# Side-chain swaps in a minibinder against ribonuclease P protein

A helix-borne phenylalanine stands out among the lysines and arginines of the binding site on this target, the protein component of ribonuclease P from Flavobacteriaceae. A 67-residue minibinder was varied against that site, and each variant was compared with the best design so far, called the reference. All structures and binding outcomes were computed, not measured.

Target sequence: MFTFTKNEKLCKRDHIQQLFSAPDSHTIYPLKLLYTPIHTLQAPYQLLISVPKRTFKKAVHRNRLKRLIREAYRLQKHHLPHPTTPYALAIIYIGKELTTYQHIYHTLTQLIEKLNPNIKNDKI

Starting binder: EFETAEDFYLANGGNFEAFLPAFLDYIFDKARRAVADDDDSEEEFFEVIEDGFDEFFSFVEEIEEQQ

A model of the two together, with the target as the first chain:
């Protein structure tokens, strides 16, 4: 089903520190995806979403973009493989302007396609 | 008591290795204080954390663009 629950949110200080220390990344404007395996995560994927304050000073605009990114992720995360080790993910909006849901959705599709070959999954 | 990620970075010696753990401690402490007595504390906690990272990535993305 297409859910996005508390257990899928990247929220532990040490996990976030590990992700931001030396992540792998892919960029397809207007999104940037960071990722790293973290064996102590409590779900196969945990996600953090960020929209920089310098570009979008109004919280209403940042929150709108975050909702669009969460919805796109919620609908497409079933395309992610079942990884051998859990992965921490971060999606950062690097666009300079608001954009459409369709643009975000398609960009995330492309990022997931780039991510999938790099996810270590079971040999079976 | 810092207002921006850049101020925090400079206060921690202007290097990423010292900045990152210090900034994380700061925003998590802020989030914990914000939700001490609220039944819906998990949602407010995540909102404060996300707000901190909106500031964090403002600074980090600026540095990467200059390179």
């Amino acid at each position: 089903m297409f859910t996005f629950t508390k257990n899928e949110k990247l929220c532990k200080r040490d996990h976030i520190q590990q992700l931001f220390s030396a992540p792998d990344s892919h960029t397809i404007y207007p999104l940037k995806l960071l990722y790293t395996p973290i064996h102590t995560l409590q779900a196969p994927y945990q996600l953090l979403i960020s929209v920089p304050k310098r570009t979008f000073k109004k919280a209403v605009h940042r929150n709108r973009l975050k909702r669009l990114i969460r919805e796109a992720y919620r609908l497409q995360k079933h395309h992610l493989p079942h990884p051998t080790t859990p992965y921490a993910l971060a999606i950062i909006y690097i666009g300079k302007e608001l954009t459409t849901y369709q643009h975000i959705y398609h960009t995330l599709t492309q990022l997931i396609e780039k991510l999938n070959p790099n996810i270590k999954n079971d040999k079976i | 008591e810092f207002e921006t990620a850049e101020d925090f970075y400079l206060a921690n010696g202007g290097n990423f290795e010292a900045f990152l753990p210090a900034f994380l401690d700061y925003i998590f402490d802020k989030a914990r204080r914000a939700v001490a007595d609220d039944d819906d504390s998990e949602e407010e906690f995540f909102e404060v954390i996300e707000d901190g990272f909106d500031e964090f990535f403002s600074f980090v993305e600026e540095i990467e663009e200059q390179q």

In the starting model, binder helix 2 lay against target Arg13, Ile16, Gln17 and Phe20. Helix 3 placed Phe53, Phe56 and Phe57 on target Phe20 and paired its acidic side chains with the surrounding basic residues.

## F57V

The F57V variant was predicted to bind about as tightly as the reference and was not kept. On helix 3, Phe57 had rested against target Phe20, Leu34, Ser50 and Ile92. The smaller valine gave up Phe20 and Leu34 but reached Pro52, which may have compensated.

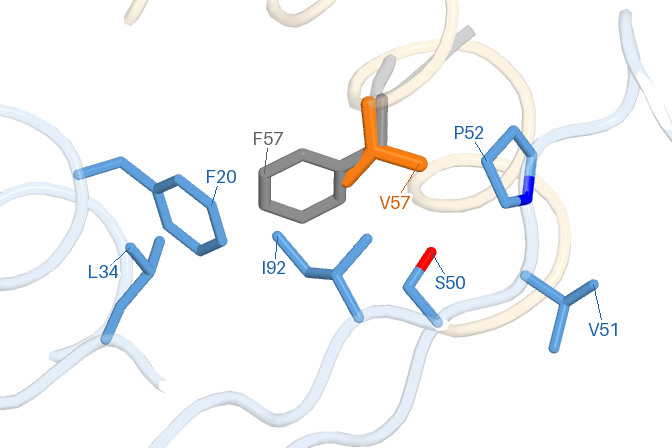
F57V near target Phe20, Leu34, Pro52 and Ile92, with the old side chain gray, the new one orange and target residues blue. Throughout, dashed lines are the polar contacts of just the one model drawn; only those that persist from model to model count as bonds in the text.

## E17Q

E17Q left the modelled interaction essentially unchanged and was set aside. Neither glutamate nor glutamine at this helix 2 position held a lasting contact with the target, so removing the charge apparently disturbed little.

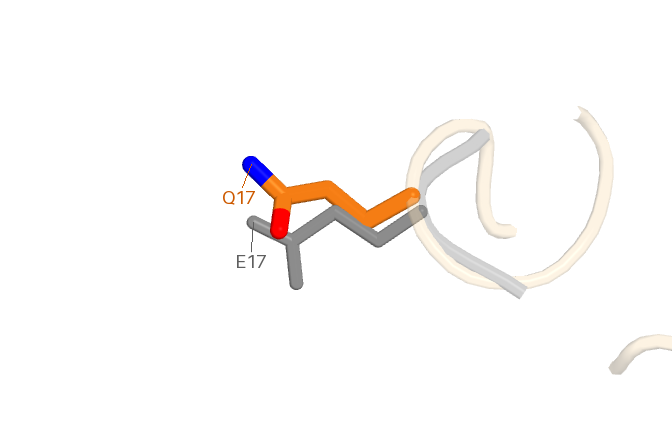
E17Q, with no target residue near enough to be drawn.

## D40G, F46Y and D51E

Between the D40G, F46Y, D51E variant and the reference, the predicted advantage went to the variant. Binder position 40, in a loop, stayed clear of the target. On helix 3, Tyr46 lay against target Lys9 and Cys11, as phenylalanine had. Glu51 kept the aspartate's salt bridge to target Arg62 but not the one to Lys53, which also lost its packing with binder Asp54. These contacts did not explain the gain, and no single swap could be credited. All three were carried forward.

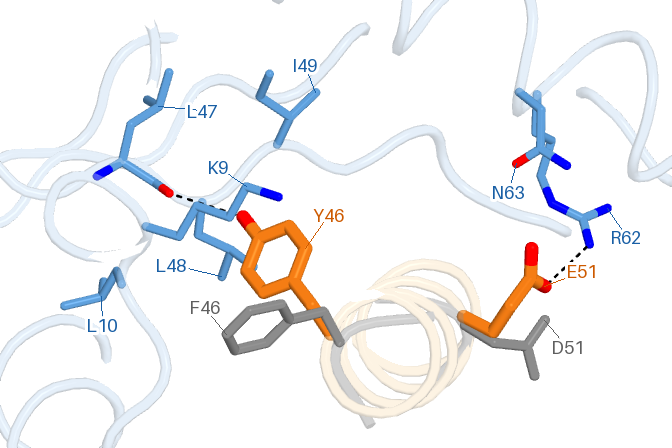
F46Y and D51E with target Lys9, Leu10, Leu48 and Arg62.

## E64L

According to the model, E64L probably left recognition of the target intact. Near the end of helix 3, leucine replaced a salt bridge to target Lys32 with glancing contact at Lys32 and Leu34. Binder Glu61 and Glu65 also lost their bridges to target Lys32 and Lys96, suggesting that these charge pairs contributed little. Glu64 was retained.

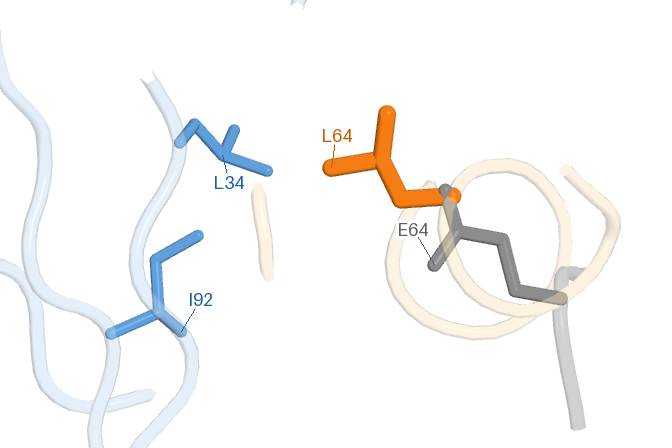
E64L near target Leu34 and Ile92, with the old binder laid onto the new pose.

## Y46F

The reversion Y46F was computed to be a neutral change. Phenylalanine kept the contacts with target Lys9 and Cys11 and added Lys6, while binder Glu65 lost its bridge to target Lys96. The tyrosine hydroxyl thus seemed dispensable, although Tyr46 stayed in the reference.

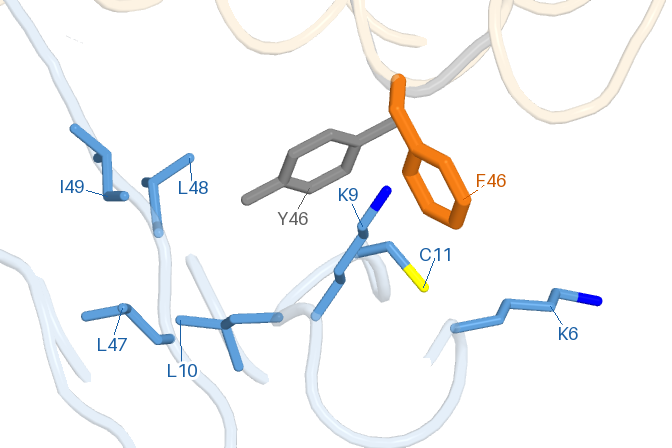
Y46F beside target Lys6, Lys9 and Cys11.

## P21S

Introducing P21S into helix 2 greatly raised the predicted affinity. Proline had made a backbone hydrogen bond to target Arg13, and serine kept it while adding another through its side chain. Elsewhere, binder Glu17 gained a hydrogen bond to target Ser21, and binder Ile49 settled against target Cys11. Binder Ser58 gained packing on target Pro52 but lost its bond to the target Lys53 backbone.

The new hydroxyl plausibly helped, and removing the rigid proline ring may have let the helix seat differently. This variant became the reference.

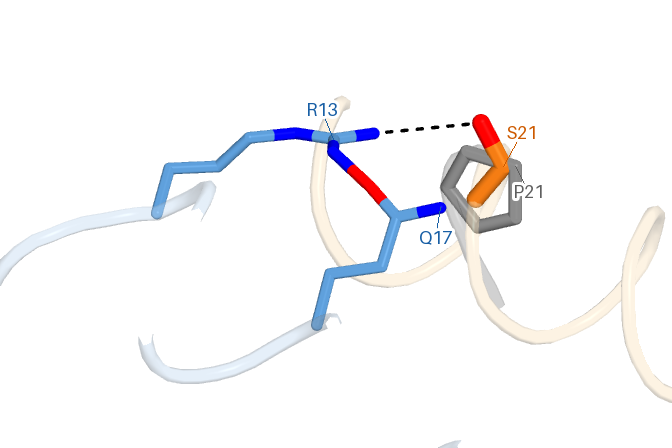
P21S beside target Arg13 and Gln17.

## E55K

The E55K variant was predicted to bind far less tightly than the reference and was dropped. Either residue at this helix 3 position only grazed target Lys53, but the reversal put a positive charge beside a basic loop, making repulsion a likely cause. Binder Leu20, Ile49 and Ser58 also came away from target Ser21, Cys11 and Pro52, respectively.

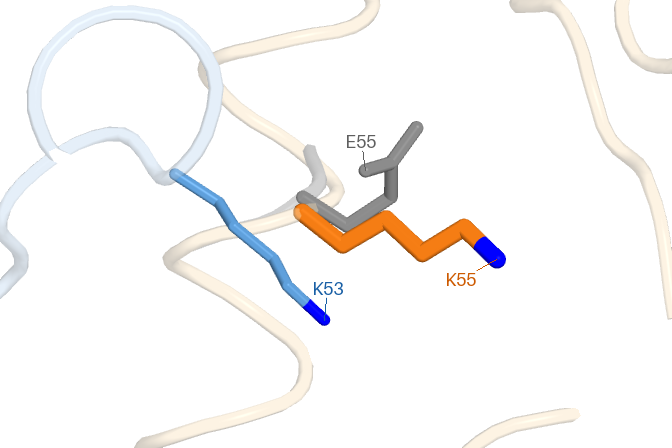
E55K beside target Lys53.

## E51D

The reversion E51D made little difference to the computed interaction and was not adopted. In the current reference, binder Glu51 paired with target Lys53. The shorter aspartate bridged both Lys53 and Arg62 without evident benefit, perhaps because water competes effectively for such charged groups.

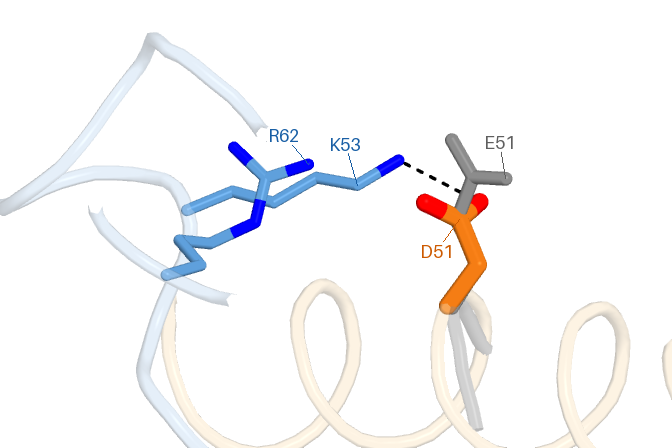
E51D with target Lys53 and Arg62.

## E51D, G52L and F57V

Against the combination of E51D, G52L and F57V, the reference held a large predicted advantage and was kept. Binder Asp51 bridged target Lys53 and Arg62, Leu52 made no stable target contact, just as glycine had not, and Val57 again traded target Phe20 and Leu34 for Pro52. Binder Glu50 lost its bridge to target Lys66, and binder Phe53 its backbone bond to target Ser50.

E51D and F57V had each been neutral alone, the latter in an earlier background. Added bulk at position 52 may therefore have shifted helix 3, but G52L was not isolated.

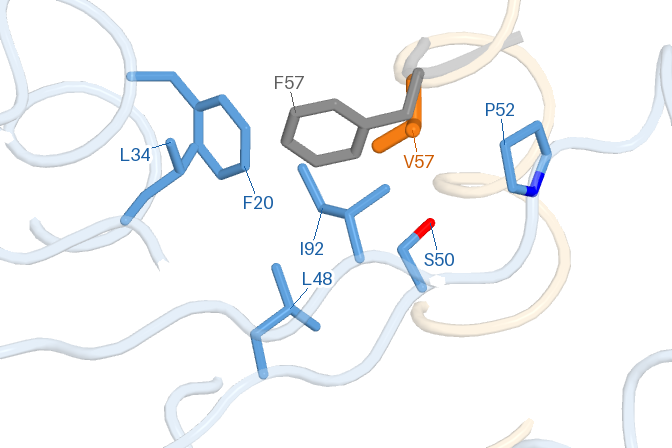
F57V among target Phe20, Leu34, Ser50, Pro52 and Ile92.

## F57A, E61G and E65A

According to the model, F57A, E61G and E65A together probably impaired recognition severely, and they were discarded. Alanine at 57 lost target Phe20 and Leu34 and only brushed Ser50, Pro52 and Ile92. The other swaps removed salt bridges to target Lys32 and Lys96. Lost packing, reduced negative charge and a helix-loosening glycine could all have contributed.

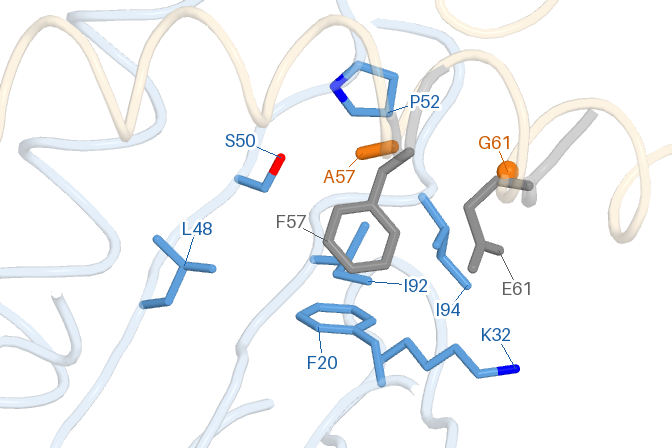
F57A and E61G near target Phe20, Lys32, Ser50 and Ile92.

## F16Y, F57V and E61M

F16Y, F57V and E61M amounted to a predicted setback and were not kept. On helix 2, Phe16 had skimmed target Phe20 and Ser21, whereas tyrosine hydrogen-bonded to the Phe20 backbone. Val57 again let go of target Phe20 and Leu34, and Met61 exchanged the bridge to target Lys32 for packing on Pro52 and Ile94. The new contacts apparently did not offset the losses, though the swaps' effects could not be separated.

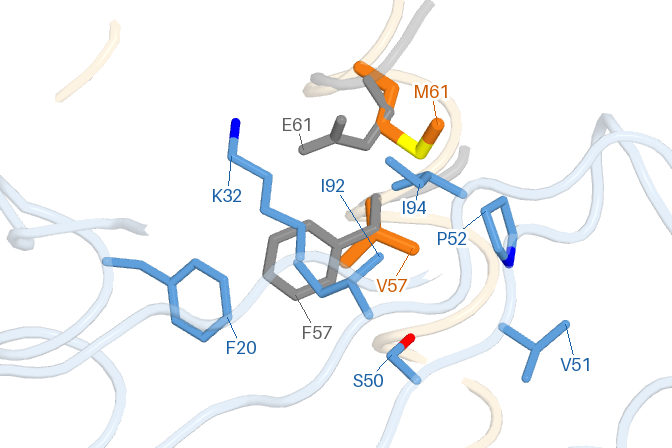
F57V and E61M near target Phe20, Lys32, Pro52 and Ile94.

## F53Q, S58E and E64W

Introducing F53Q, S58E and E64W into helix 3 sharply lowered the expected affinity, so the reference stood. Binder Phe53 had contacted target Ile16, Phe20 and Leu48 and made a backbone bond to Ser50; glutamine kept only Leu48. Glu58 gained a salt bridge to target Arg54 and a hydrogen bond to Thr55, but lacked serine's bond to the Arg54 backbone. Trp64 left target Lys32 for Phe20, Pro23 and Leu34. Putting a polar residue on the hydrophobic patch was a plausible, though unisolated, cause.

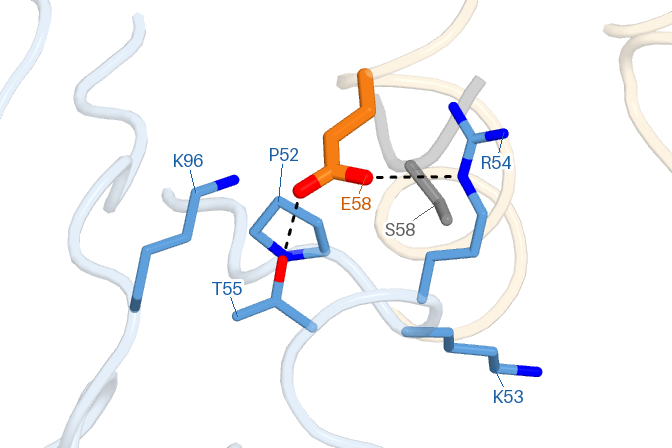
S58E beside target Pro52, Lys53, Arg54 and Thr55.

## Y46F, F53K and F57Y

The variant carrying Y46F, F53K and F57Y was predicted to bind much less tightly and was rejected. Phe46 kept target Cys11 but not Lys9, the lysine at binder position 53 retained only target Leu48, and Tyr57 lay against target Pro52 and Ile92. Positions 53 and 57 had thus both left target Phe20. Since Y46F had earlier been neutral, the other two swaps were the likelier causes.

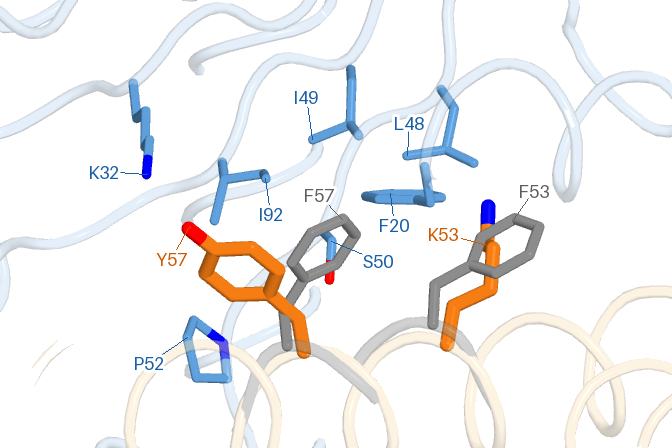
F57Y and F53K among target Phe20, Leu48, Pro52 and Ile92.

## S58Y

S58Y greatly weakened the modelled interaction, and serine was retained. On helix 3, Ser58 had fitted against the target loop at Pro52, Lys53 and Arg54, hydrogen-bonding to the Arg54 backbone. Tyrosine kept only packing on Arg54. Binder Tyr46 and Ile49 also lost target Cys11, and binder Leu20 lost target Ser21, suggesting that the large ring displaced the binder.

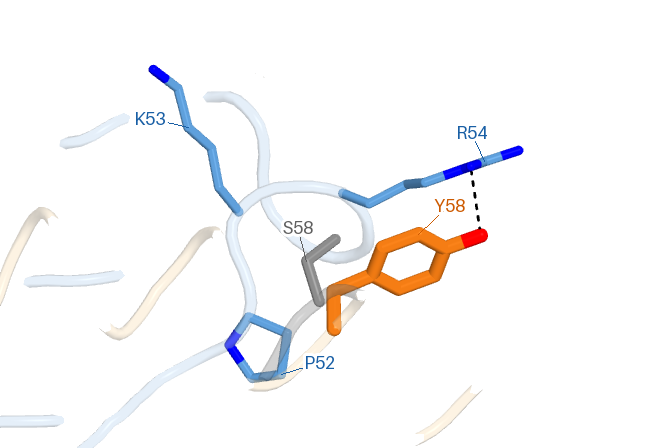
S58Y beside target Pro52, Lys53 and Arg54.

## E17Q in the P21S background

E17Q and the current reference tied in predicted binding, so Glu17 stayed. The glutamate now hydrogen-bonded to target Ser21, and glutamine did likewise while also reaching that residue's backbone. Either an acid or an amide can partner a hydroxyl, which may explain why the charge again seemed unnecessary.

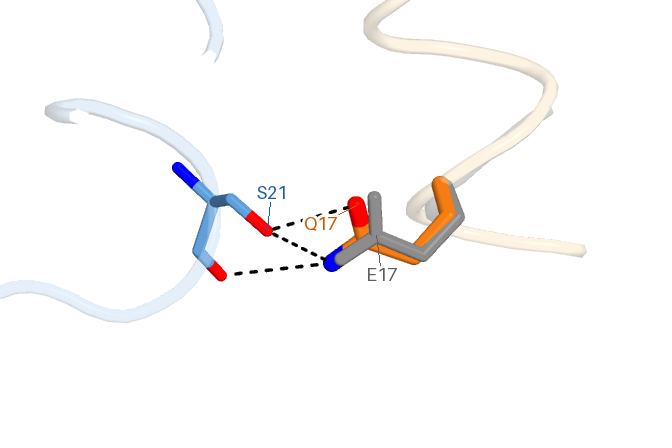
E17Q beside target Ser21.

## E51Q

In the model, E51Q probably preserved recognition of the target. Glutamine gave up the salt bridge to target Lys53 and found no lasting partner. Together with the aspartate result, this suggested that salt bridges from binder position 51 added little. The swap was not carried forward.

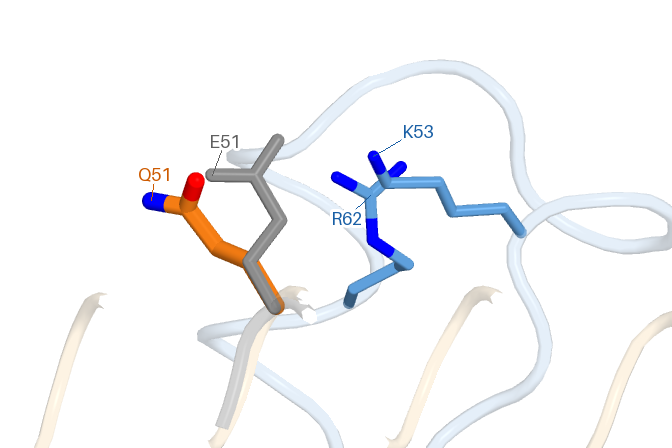
E51Q with target Lys53 and Arg62.

## L20E, F57Y and S58R

L20E, F57Y and S58R were computed to be a large setback and were dropped. On helix 2, Leu20 had lain against target Gln17, Phe20 and Ser21, whereas glutamate scarcely reached the first two. Tyr57 kept target Phe20 and Ile92 but exchanged Leu34 and Ser50 for Pro52. Arg58 lost target Pro52 and the bond to the Arg54 backbone. Both an acid beside the hydrophobic patch and a bulky cation against the basic loop could have been costly, but neither was tested alone.

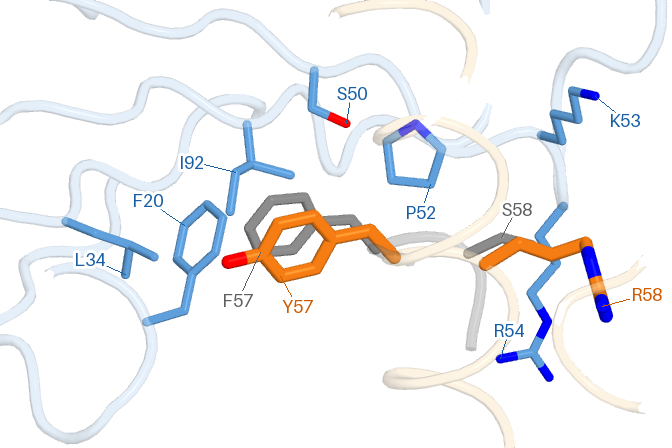
F57Y and S58R near target Phe20, Pro52, Lys53 and Arg54.

## F56W

Introducing F56W into helix 3 lowered the predicted affinity steeply, and Phe56 was kept. Both rings rested on target Phe20, so the contacts did not account for the loss. The larger indole may simply have fitted the space poorly.

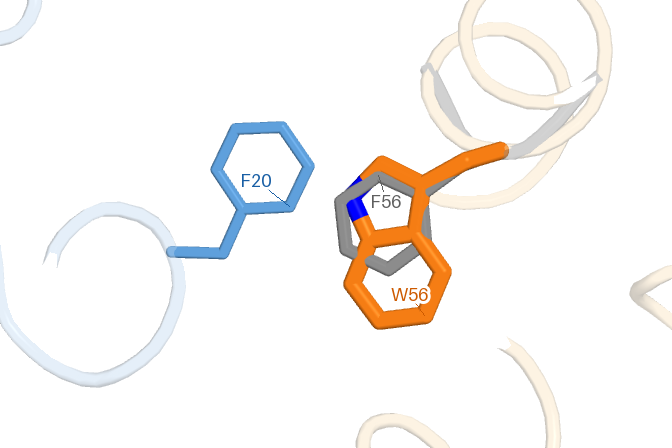
F56W beside target Phe20.

## The resulting design

The best design overall carried P21S, D40G, F46Y and D51E. It was predicted to bind far better than the starting binder, and its interface was modelled with confidence.

Final binder: EFETAEDFYLANGGNFEAFLSAFLDYIFDKARRAVADDDGSEEEFYEVIEEGFDEFFSFVEEIEEQQ

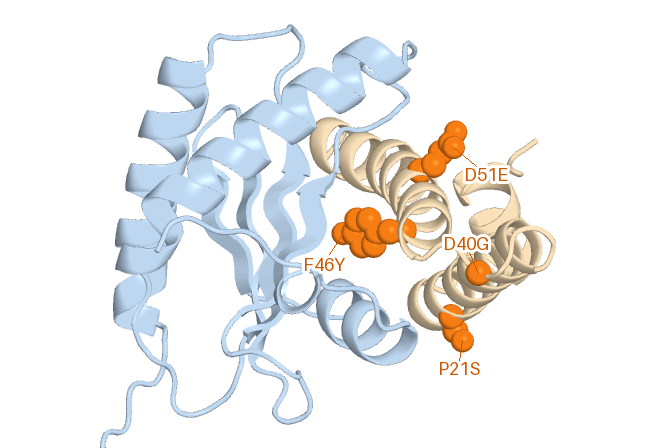
The final complex, with the target pale blue, the binder pale orange and side chains that differ from the start as orange spheres.

## What the predictions favored

The predictions favored a hydrophobic cluster around target Phe20, formed by binder Leu20, Phe53, Phe56 and Phe57. Position 56 strongly preferred phenylalanine to tryptophan. Polar or charged residues at 20 and 53 appeared only in combinations, all of which fared badly. Position 57 accepted valine alone, although every combination that altered it lost ground.

Beside that cluster, small hydrogen-bonding residues were favored: serine over proline at binder position 21, facing target Arg13, and serine at 58, against the target loop around Arg54. Binder Leu24 and Phe28 supplied further packing, and Asp25, Glu50 and Asp54 paired with basic target residues, with Asp54 also bonding to the target backbone. These positions were never varied, so their importance was inferred from contacts alone.

An acidic helix 3 appeared to suit this basic surface, although individual charges at binder positions 51 and 64 were dispensable, as was that at 17 on helix 2. Position 46 accepted either phenylalanine or tyrosine. The clearest things to avoid were a positive charge at 55, a bulky side chain at 58 and a larger ring at 56, along with combinations that stripped hydrophobic packing from target Phe20.